# Side-chain swaps in a minibinder against a response regulatory domain

The starting design is an 81-residue minibinder that lays two helices against its target, a response regulatory domain-containing protein from Actinomycetota. All structures and binding outcomes here are computed, not measured.

Target sequence: MSQHPPLRVLVYSDDRDVRAAVLAALGARPHPDLPAFEYIECATEPVVLQHLDGKRPGGRPDLVILDGEAVPVGGLGIARQIKDEIFQAPPVLVLTGRPQDEWLATWSRAEAALPHPIDPLRLAETVIALARGVVAAA

Starting design: SSEEEEEIERLRERIQELFQRLDRELERLEAEARENGDEEDRRKIKALKRLQYYLFSLYYREPDDPEALRYIIAVLEAALA

Predicted structure:
Amino acid sequence: MSQHPPLRVLVYSDDRDVRAAVLAALGARPHPDLPAFEYIECATEPVVLQHLDGKRPGGRPDLVILDGEAVPVGGLGIARQIKDEIFQAPPVLVLTGRPQDEWLATWSRAEAALPHPIDPLRLAETVIALARGVVAAA
Amino acid sequence: SSEEEEEIERLRERIQELFQRLDRELERLEAEARENGDEEDRRKIKALKRLQYYLFSLYYREPDDPEALRYIIAVLEAALA
């Protein structure tokens, strides 16, 4: 008997290797105390926004991971737009590139920022913490 | 060169300052519009936010191009004038 529906986690990057690294680091169930994760992989900004607007089957994601180094549209601008325009937006984790631009991660209003290259342990710990907040608020 | 790198860093620092000023002004304008809701003020706020998103995207693509950085600065200065 299922206790909870899976958490829907959106992962955005134009680079499929970045998305694969995120999925590999987190797995299907990053922590036994949390629901399983269902991943929504997005390669382009319009698709991310369609999911956040609830225009895709399955509803809105519960947690959003955005690659700040993605091209042509970086995840930091998308994070800021999500926080400005989406009612009760889900928590956002941004993956950052340049240390000199950490002020942009702050301005993005993302709940967390982690630098490239992806450290799987730090990524899992951070996402688990955000996911606990999602579950607690449900 | 070292001189070019120093100029680029000065331009980035200026951009950061101007972005922070614009963000504070937008927060102030939004709070004021929430209480005194003028349609024209709301349109101006939306336009400035969309300009800010665009400038973030341009900055992140071209962080080492001084012409792009100077353009961003000029646009931000005009928006804050």

Binder F19 on helix 1 and F56 on helix 2 meet the target's W103 and W107, while binder Y53, Y59 and Y60 extend the aromatic face along helix 2. Around them, binder D23, E27, R50 and D64 form salt bridges with target R80, R109, E85 and R98, respectively.

Each mutant is made from, and compared with, the best design so far, called the working design. Residues belong to the binder unless identified as the target's.

## 1. D23G, E27K and P63I

D23G, E27K and P63I together are strongly disfavored by the calculation. No reliable complex emerges. The helix 1 swaps remove the acids paired with target R80 and R109, probably spoiling the charge match, while loop residue P63 has little contact to lose.

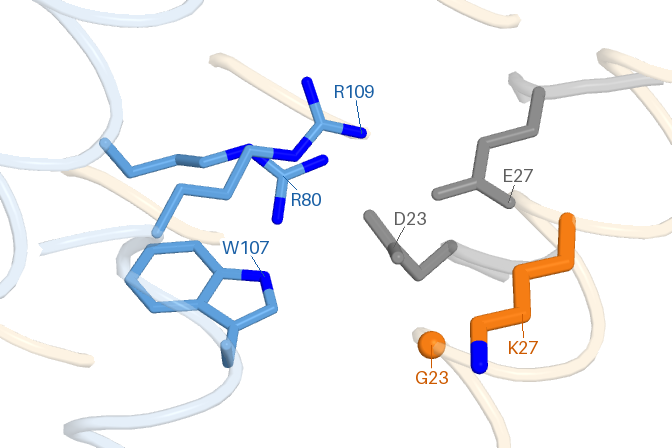
D23G and E27K near target R80, W107 and R109, with old side chains gray, new ones orange and target residues blue. Here and below, any dashes link polar atoms that lie close in one sampled model; the discussion ignores those that don't recur across predictions.

## 2. Q52R and Y60E

With Q52R and Y60E, the modelled interaction gets weaker, and the binder's placement becomes uncertain. Q52 only grazes target W107, but Y60 lies against target G68, E69, L76 and L104. A glutamate there plausibly sacrifices nonpolar contact and repels target E69.

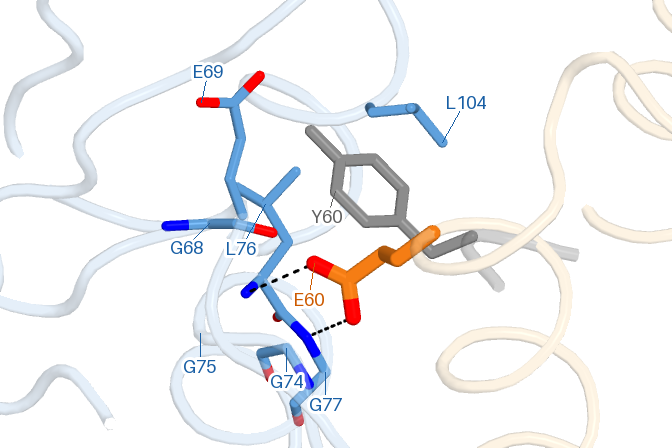
Y60E among target G68, E69, L76 and L104.

## 3. R61M

R61M makes no appreciable difference in silico. Arginine brushes target P72, whereas methionine rests on both V71 and P72 of that target loop. The extra nonpolar contact brings no evident benefit, and the swap is not kept.

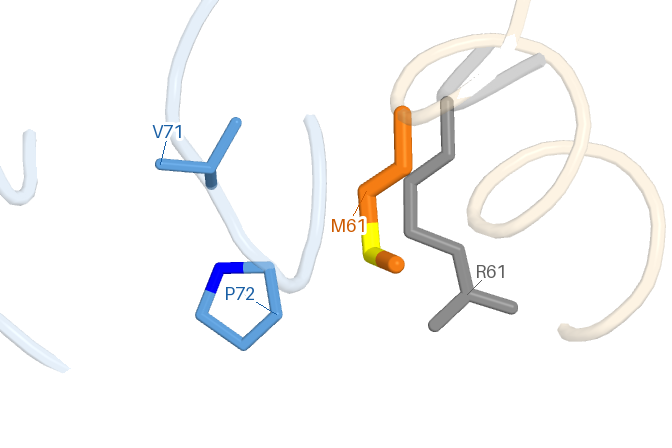
R61M beside target V71 and P72.

## 4. Y53K

Y53K is predicted to diminish binding. The tyrosine lies along target R80 and Q81 and hydrogen-bonds to target D84; with lysine, no dependable arrangement is found. A flexible cation seems a poor substitute for the ring, even with target acids nearby.

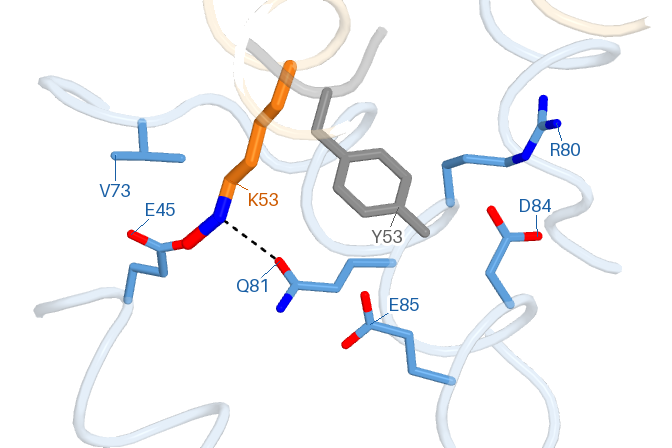
Y53K with target R80, Q81, D84 and E85.

## 5. Q20H and D64G

Combining Q20H with D64G leaves predicted binding about level, and neither is retained. H20 gains a glancing contact with target W103, while G64 gives up the salt bridge to target R98, suggesting that this loop bridge is dispensable.

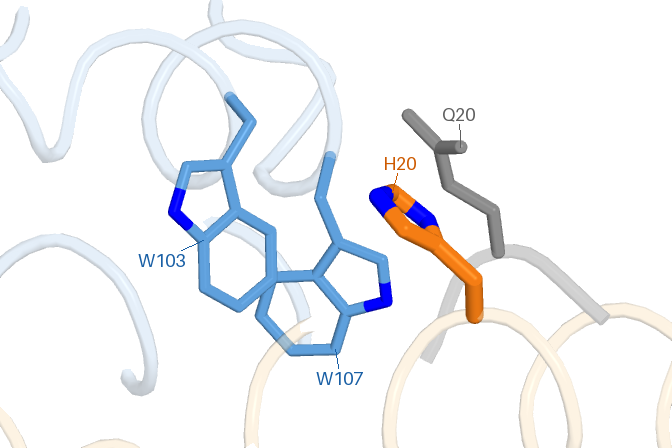
Q20H near target W103 and W107.

## 6. K44A and S57N

The mutant carrying K44A and S57N far outperforms the working design in silico and replaces it. Where serine skims target P72, N57 reaches from helix 2 to hydrogen-bond with the backbone of target P72 and G74 and touch target V73. F56 also gains target L76, and Y60 a hydrogen bond to target E69. The longer amide appears well suited to exposed loop backbone. Position 44 makes no lasting contact either way, but the two swaps are not tested separately.

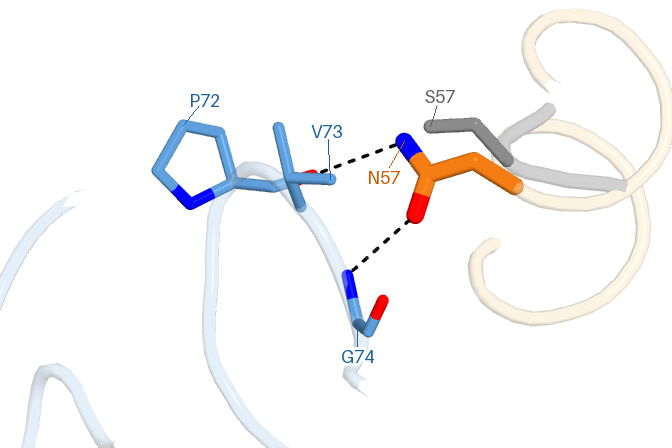
S57N beside target P72, V73 and G74.

## 7. N57G and Y59E

N57G plus Y59E makes the modelled interaction much weaker, with no trustworthy placement. Glycine lacks the amide that bonds to the target loop and may loosen helix 2, while glutamate puts a charge where Y59 meets the target's nonpolar L104.

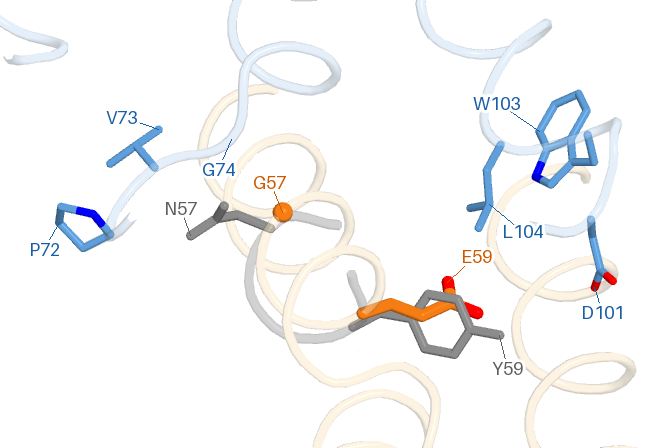
N57G and Y59E with target P72, G74, D101 and L104.

## 8. K49Q

K49Q is predicted to boost binding greatly and is carried forward. Both side chains lean from helix 2 onto target D84. Elsewhere, D23 gains a salt bridge to target R109 and Q52 a hydrogen bond to target W107, while Y53 loses touch with target W107 and N57 with target V73. The interface may settle differently, but these contacts do not clearly explain so large a gain.

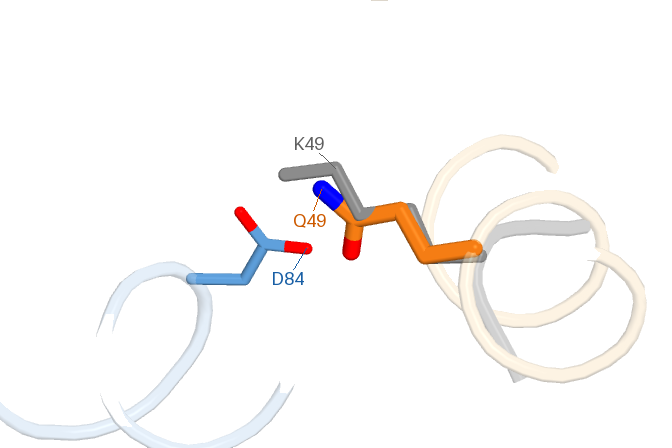
K49Q next to target D84.

## 9. K46S and Y53K

The calculation heavily disfavors K46S with Y53K and cannot position the binder with confidence. K46 hardly reaches target E85, whereas Y53 contacts target R80, Q81 and D84. Since Y53K is unfavorable alone, losing the ring probably contributes again.

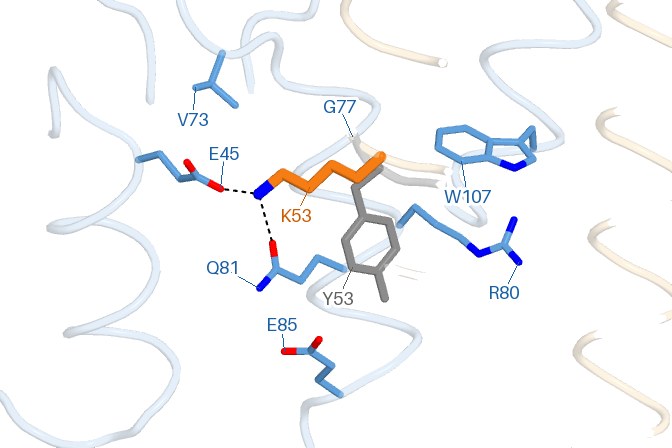
Y53K amid target R80, Q81, E85 and W107.

## 10. Q16K, Q52S and R61H

With Q16K, Q52S and R61H, the modelled interaction gets stronger, and all three join the working design. K16 keeps glutamine's contact with target W103, and S52 loses the hydrogen bond to target W107. H61 trades a faint touch on target P72 for contact with target V71 and a hydrogen bond to the backbone of target A70. That added hold on the loop may help, though no swap is isolated.

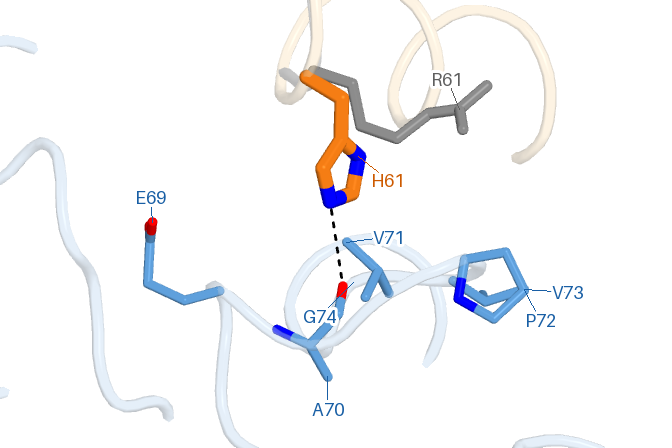
R61H along target A70, V71 and P72.

## 11. R21E and F56M

R21E with F56M performs about the same in silico and is set aside. Position 21 stays off the interface. M56 loses target L76 but preserves contact with target W103, L104 and W107, so a flexible hydrophobic side chain appears adequate here.

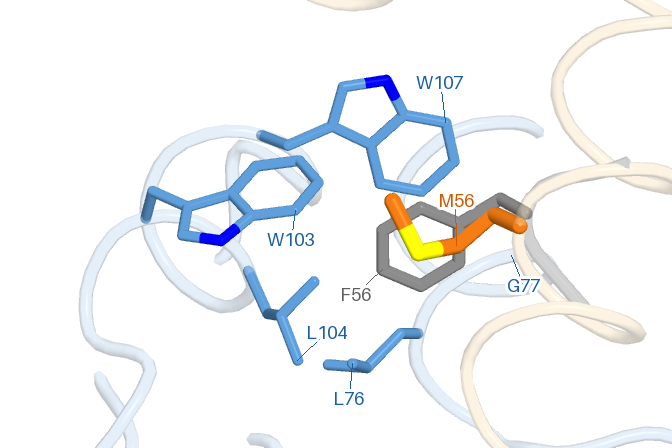
F56M among target L76, W103, L104 and W107.

## 12. R50K and Y60R

R50K and Y60R are predicted to diminish binding sharply. K50 retains the salt bridge to target E85. R60 pairs with target E69 but lacks tyrosine's contacts with target L76, G97 and R98, and H61 and P63 lose their holds too. A new salt bridge apparently cannot replace the ring's fit between the target loops.

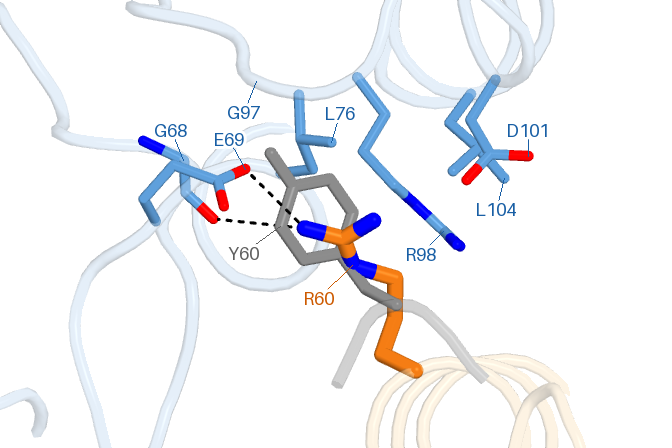
Y60R with target G68, E69, L76, R98 and L104.

## 13. R50M and P63E

The calculation is roughly indifferent to R50M with P63E, so the working design stands. M50 gives up the salt bridge to target E85, which K46 takes over. E63 adds a bridge to target R98 but sits near the like-charged target D101. These gains and losses may cancel.

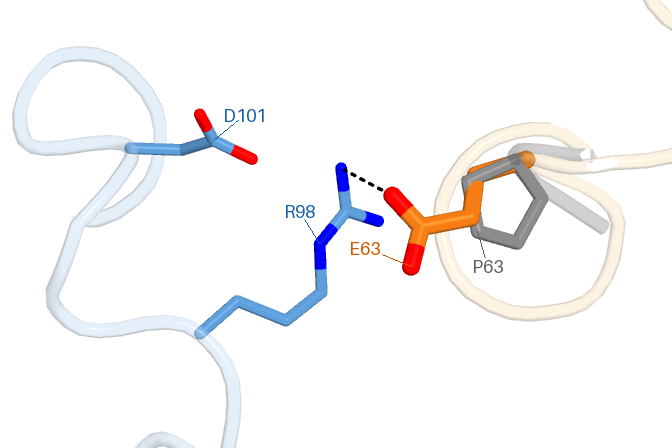
P63E near target R98 and D101.

## 14. D23P and Y59L

Paired with Y59L, D23P underperforms in silico. Proline loses the salt bridge to target R80 and may distort helix 1, while leucine keeps target W103 but no longer reaches target L104. Either loss could outweigh Y60's new hydrogen bond to target T96.

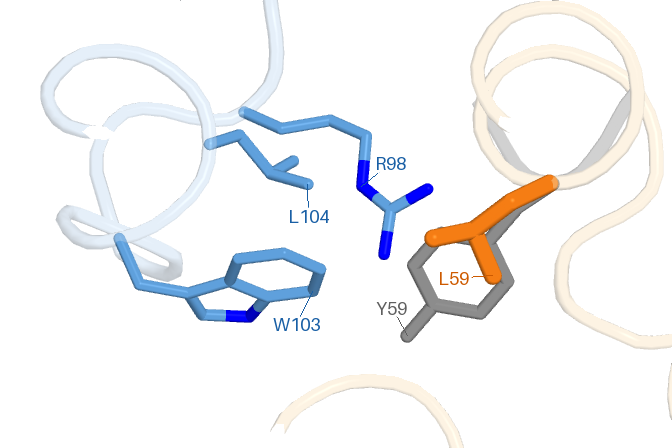
Y59L beside target R98, W103 and L104.

## 15. F19L, R50I and H61L

The modelled interaction gets far weaker with F19L, R50I and H61L. L19 loses target W107, and F56 loses target W103, suggesting a looser aromatic core. L61 touches target V71 and P72 but cannot make histidine's hydrogen bond. I50 leaves target E85 to K46. The blame cannot be divided among the three.

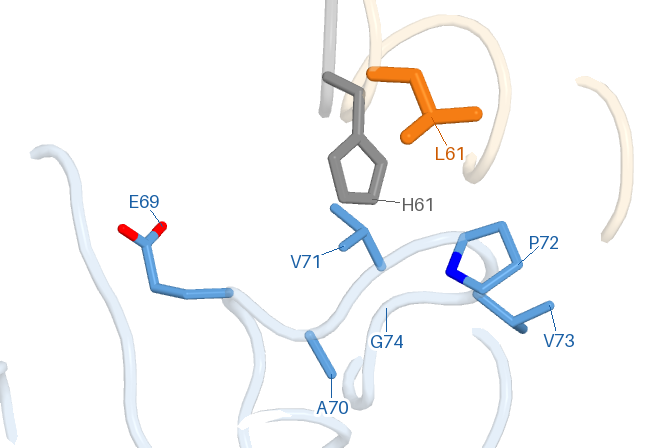
H61L against target A70, V71 and P72.

## 16. R50N and Y59W

R50N with Y59W is strongly disfavored by the calculation. Tryptophan meets target W103 and L104 just as tyrosine does, and K46 replaces position 50 in the bridge to target E85, a handover tolerated in mutant 13. The contacts leave this large drop unexplained.

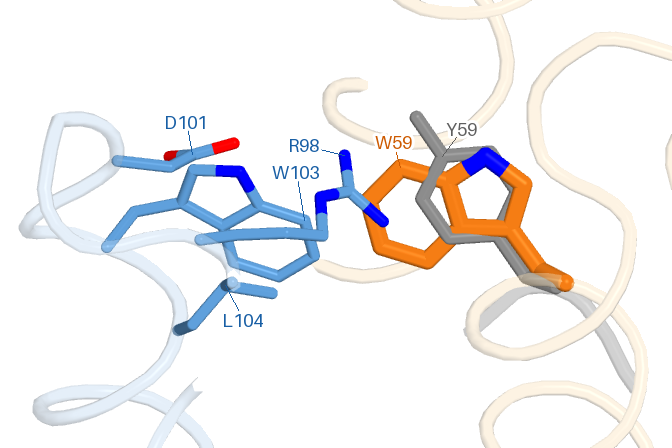
Y59W near target D101, W103 and L104.

## 17. K46R, Y59R and H61L

Together, K46R, Y59R and H61L underperform by a wide margin in silico. R46 gains a salt bridge to target E85. However, R59 only skims target D101 and L104, where tyrosine covers target W103 and L104, and L61 forfeits the bond to target A70. Those losses probably exceed the gain.

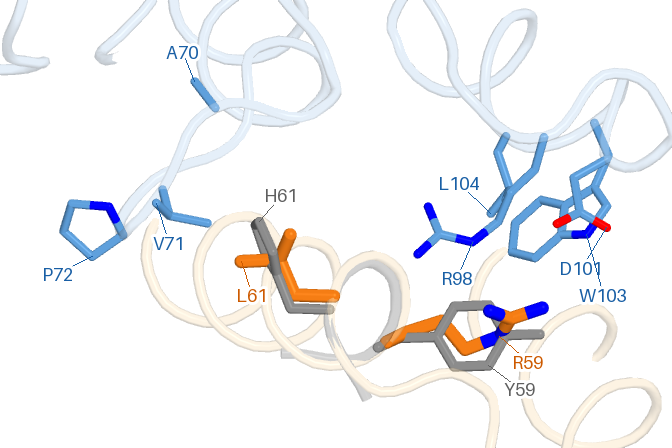
Y59R and H61L with target A70, V71, W103 and L104.

## 18. F56P and P63E

F56P combined with P63E is predicted to diminish binding severely. P56 keeps only target W107 from the hydrophobic patch, while Q49 and R50 lose their contacts with target D84 and E85. E63 behaves as in mutant 13, so suspicion falls on proline, which removes the ring and may bend helix 2.

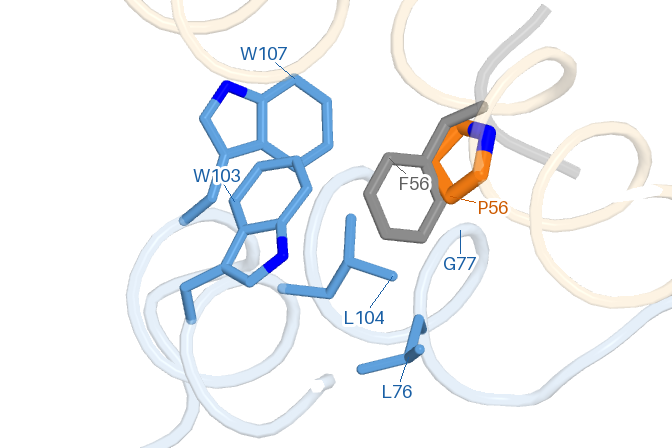
F56P facing target L76, W103, L104 and W107.

## 19. F56H

F56H alone is disfavored by the calculation. Histidine hydrogen-bonds to target W107 but loses target L76, W103 and L104, and F19 and Y60 also shed contacts. Given that methionine is tolerated, this site seems to need hydrophobic bulk more than a ring.

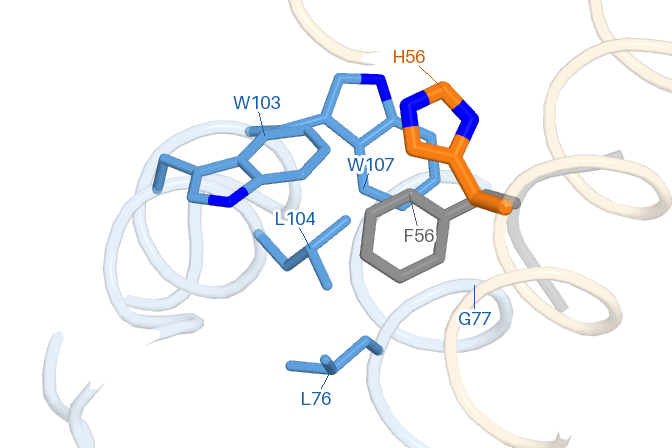
F56H with target L76, W103, L104 and W107.

## What this target wants from a binder

The best design overall is mutant 10, which carries Q16K, K44A, K49Q, Q52S, S57N and R61H. It far outperforms the starting design in silico, and its interface is confidently predicted.

Final design: SSEEEEEIERLRERIKELFQRLDRELERLEAEARENGDEEDRRAIKALQRLSYYLFNLYYHEPDDPEALRYIIAVLEAALA

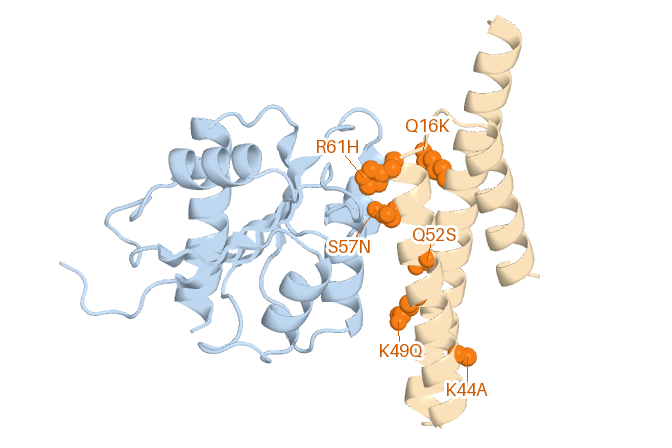
The final complex, with the target pale blue, the binder pale orange and side chains that differ from the start as orange spheres.

The predictions favor a hydrophobic center against target W103, L104 and W107, built from F19, Y59 and phenylalanine or methionine at 56. On either side, they favor Y53 against the target helix bearing R80 and D84, and Y60 between the target loops bearing E69 and R98. The evidence for positions 19, 59 and 60 comes only from combined swaps.

Around that center, the favored designs use polar side chains: glutamine at 49, the only swap to improve predicted binding on its own, and N57 and H61, which bond to the target's loop backbone. They also keep acids at 23 and 27 opposite target R80 and R109.

The calculations argue against lysine at 53, histidine at 56, and combinations that put proline in the interface helices, charge at 60, or any tested replacement at 59. An added salt bridge does not rescue predicted binding in mutants that give up these aromatic contacts.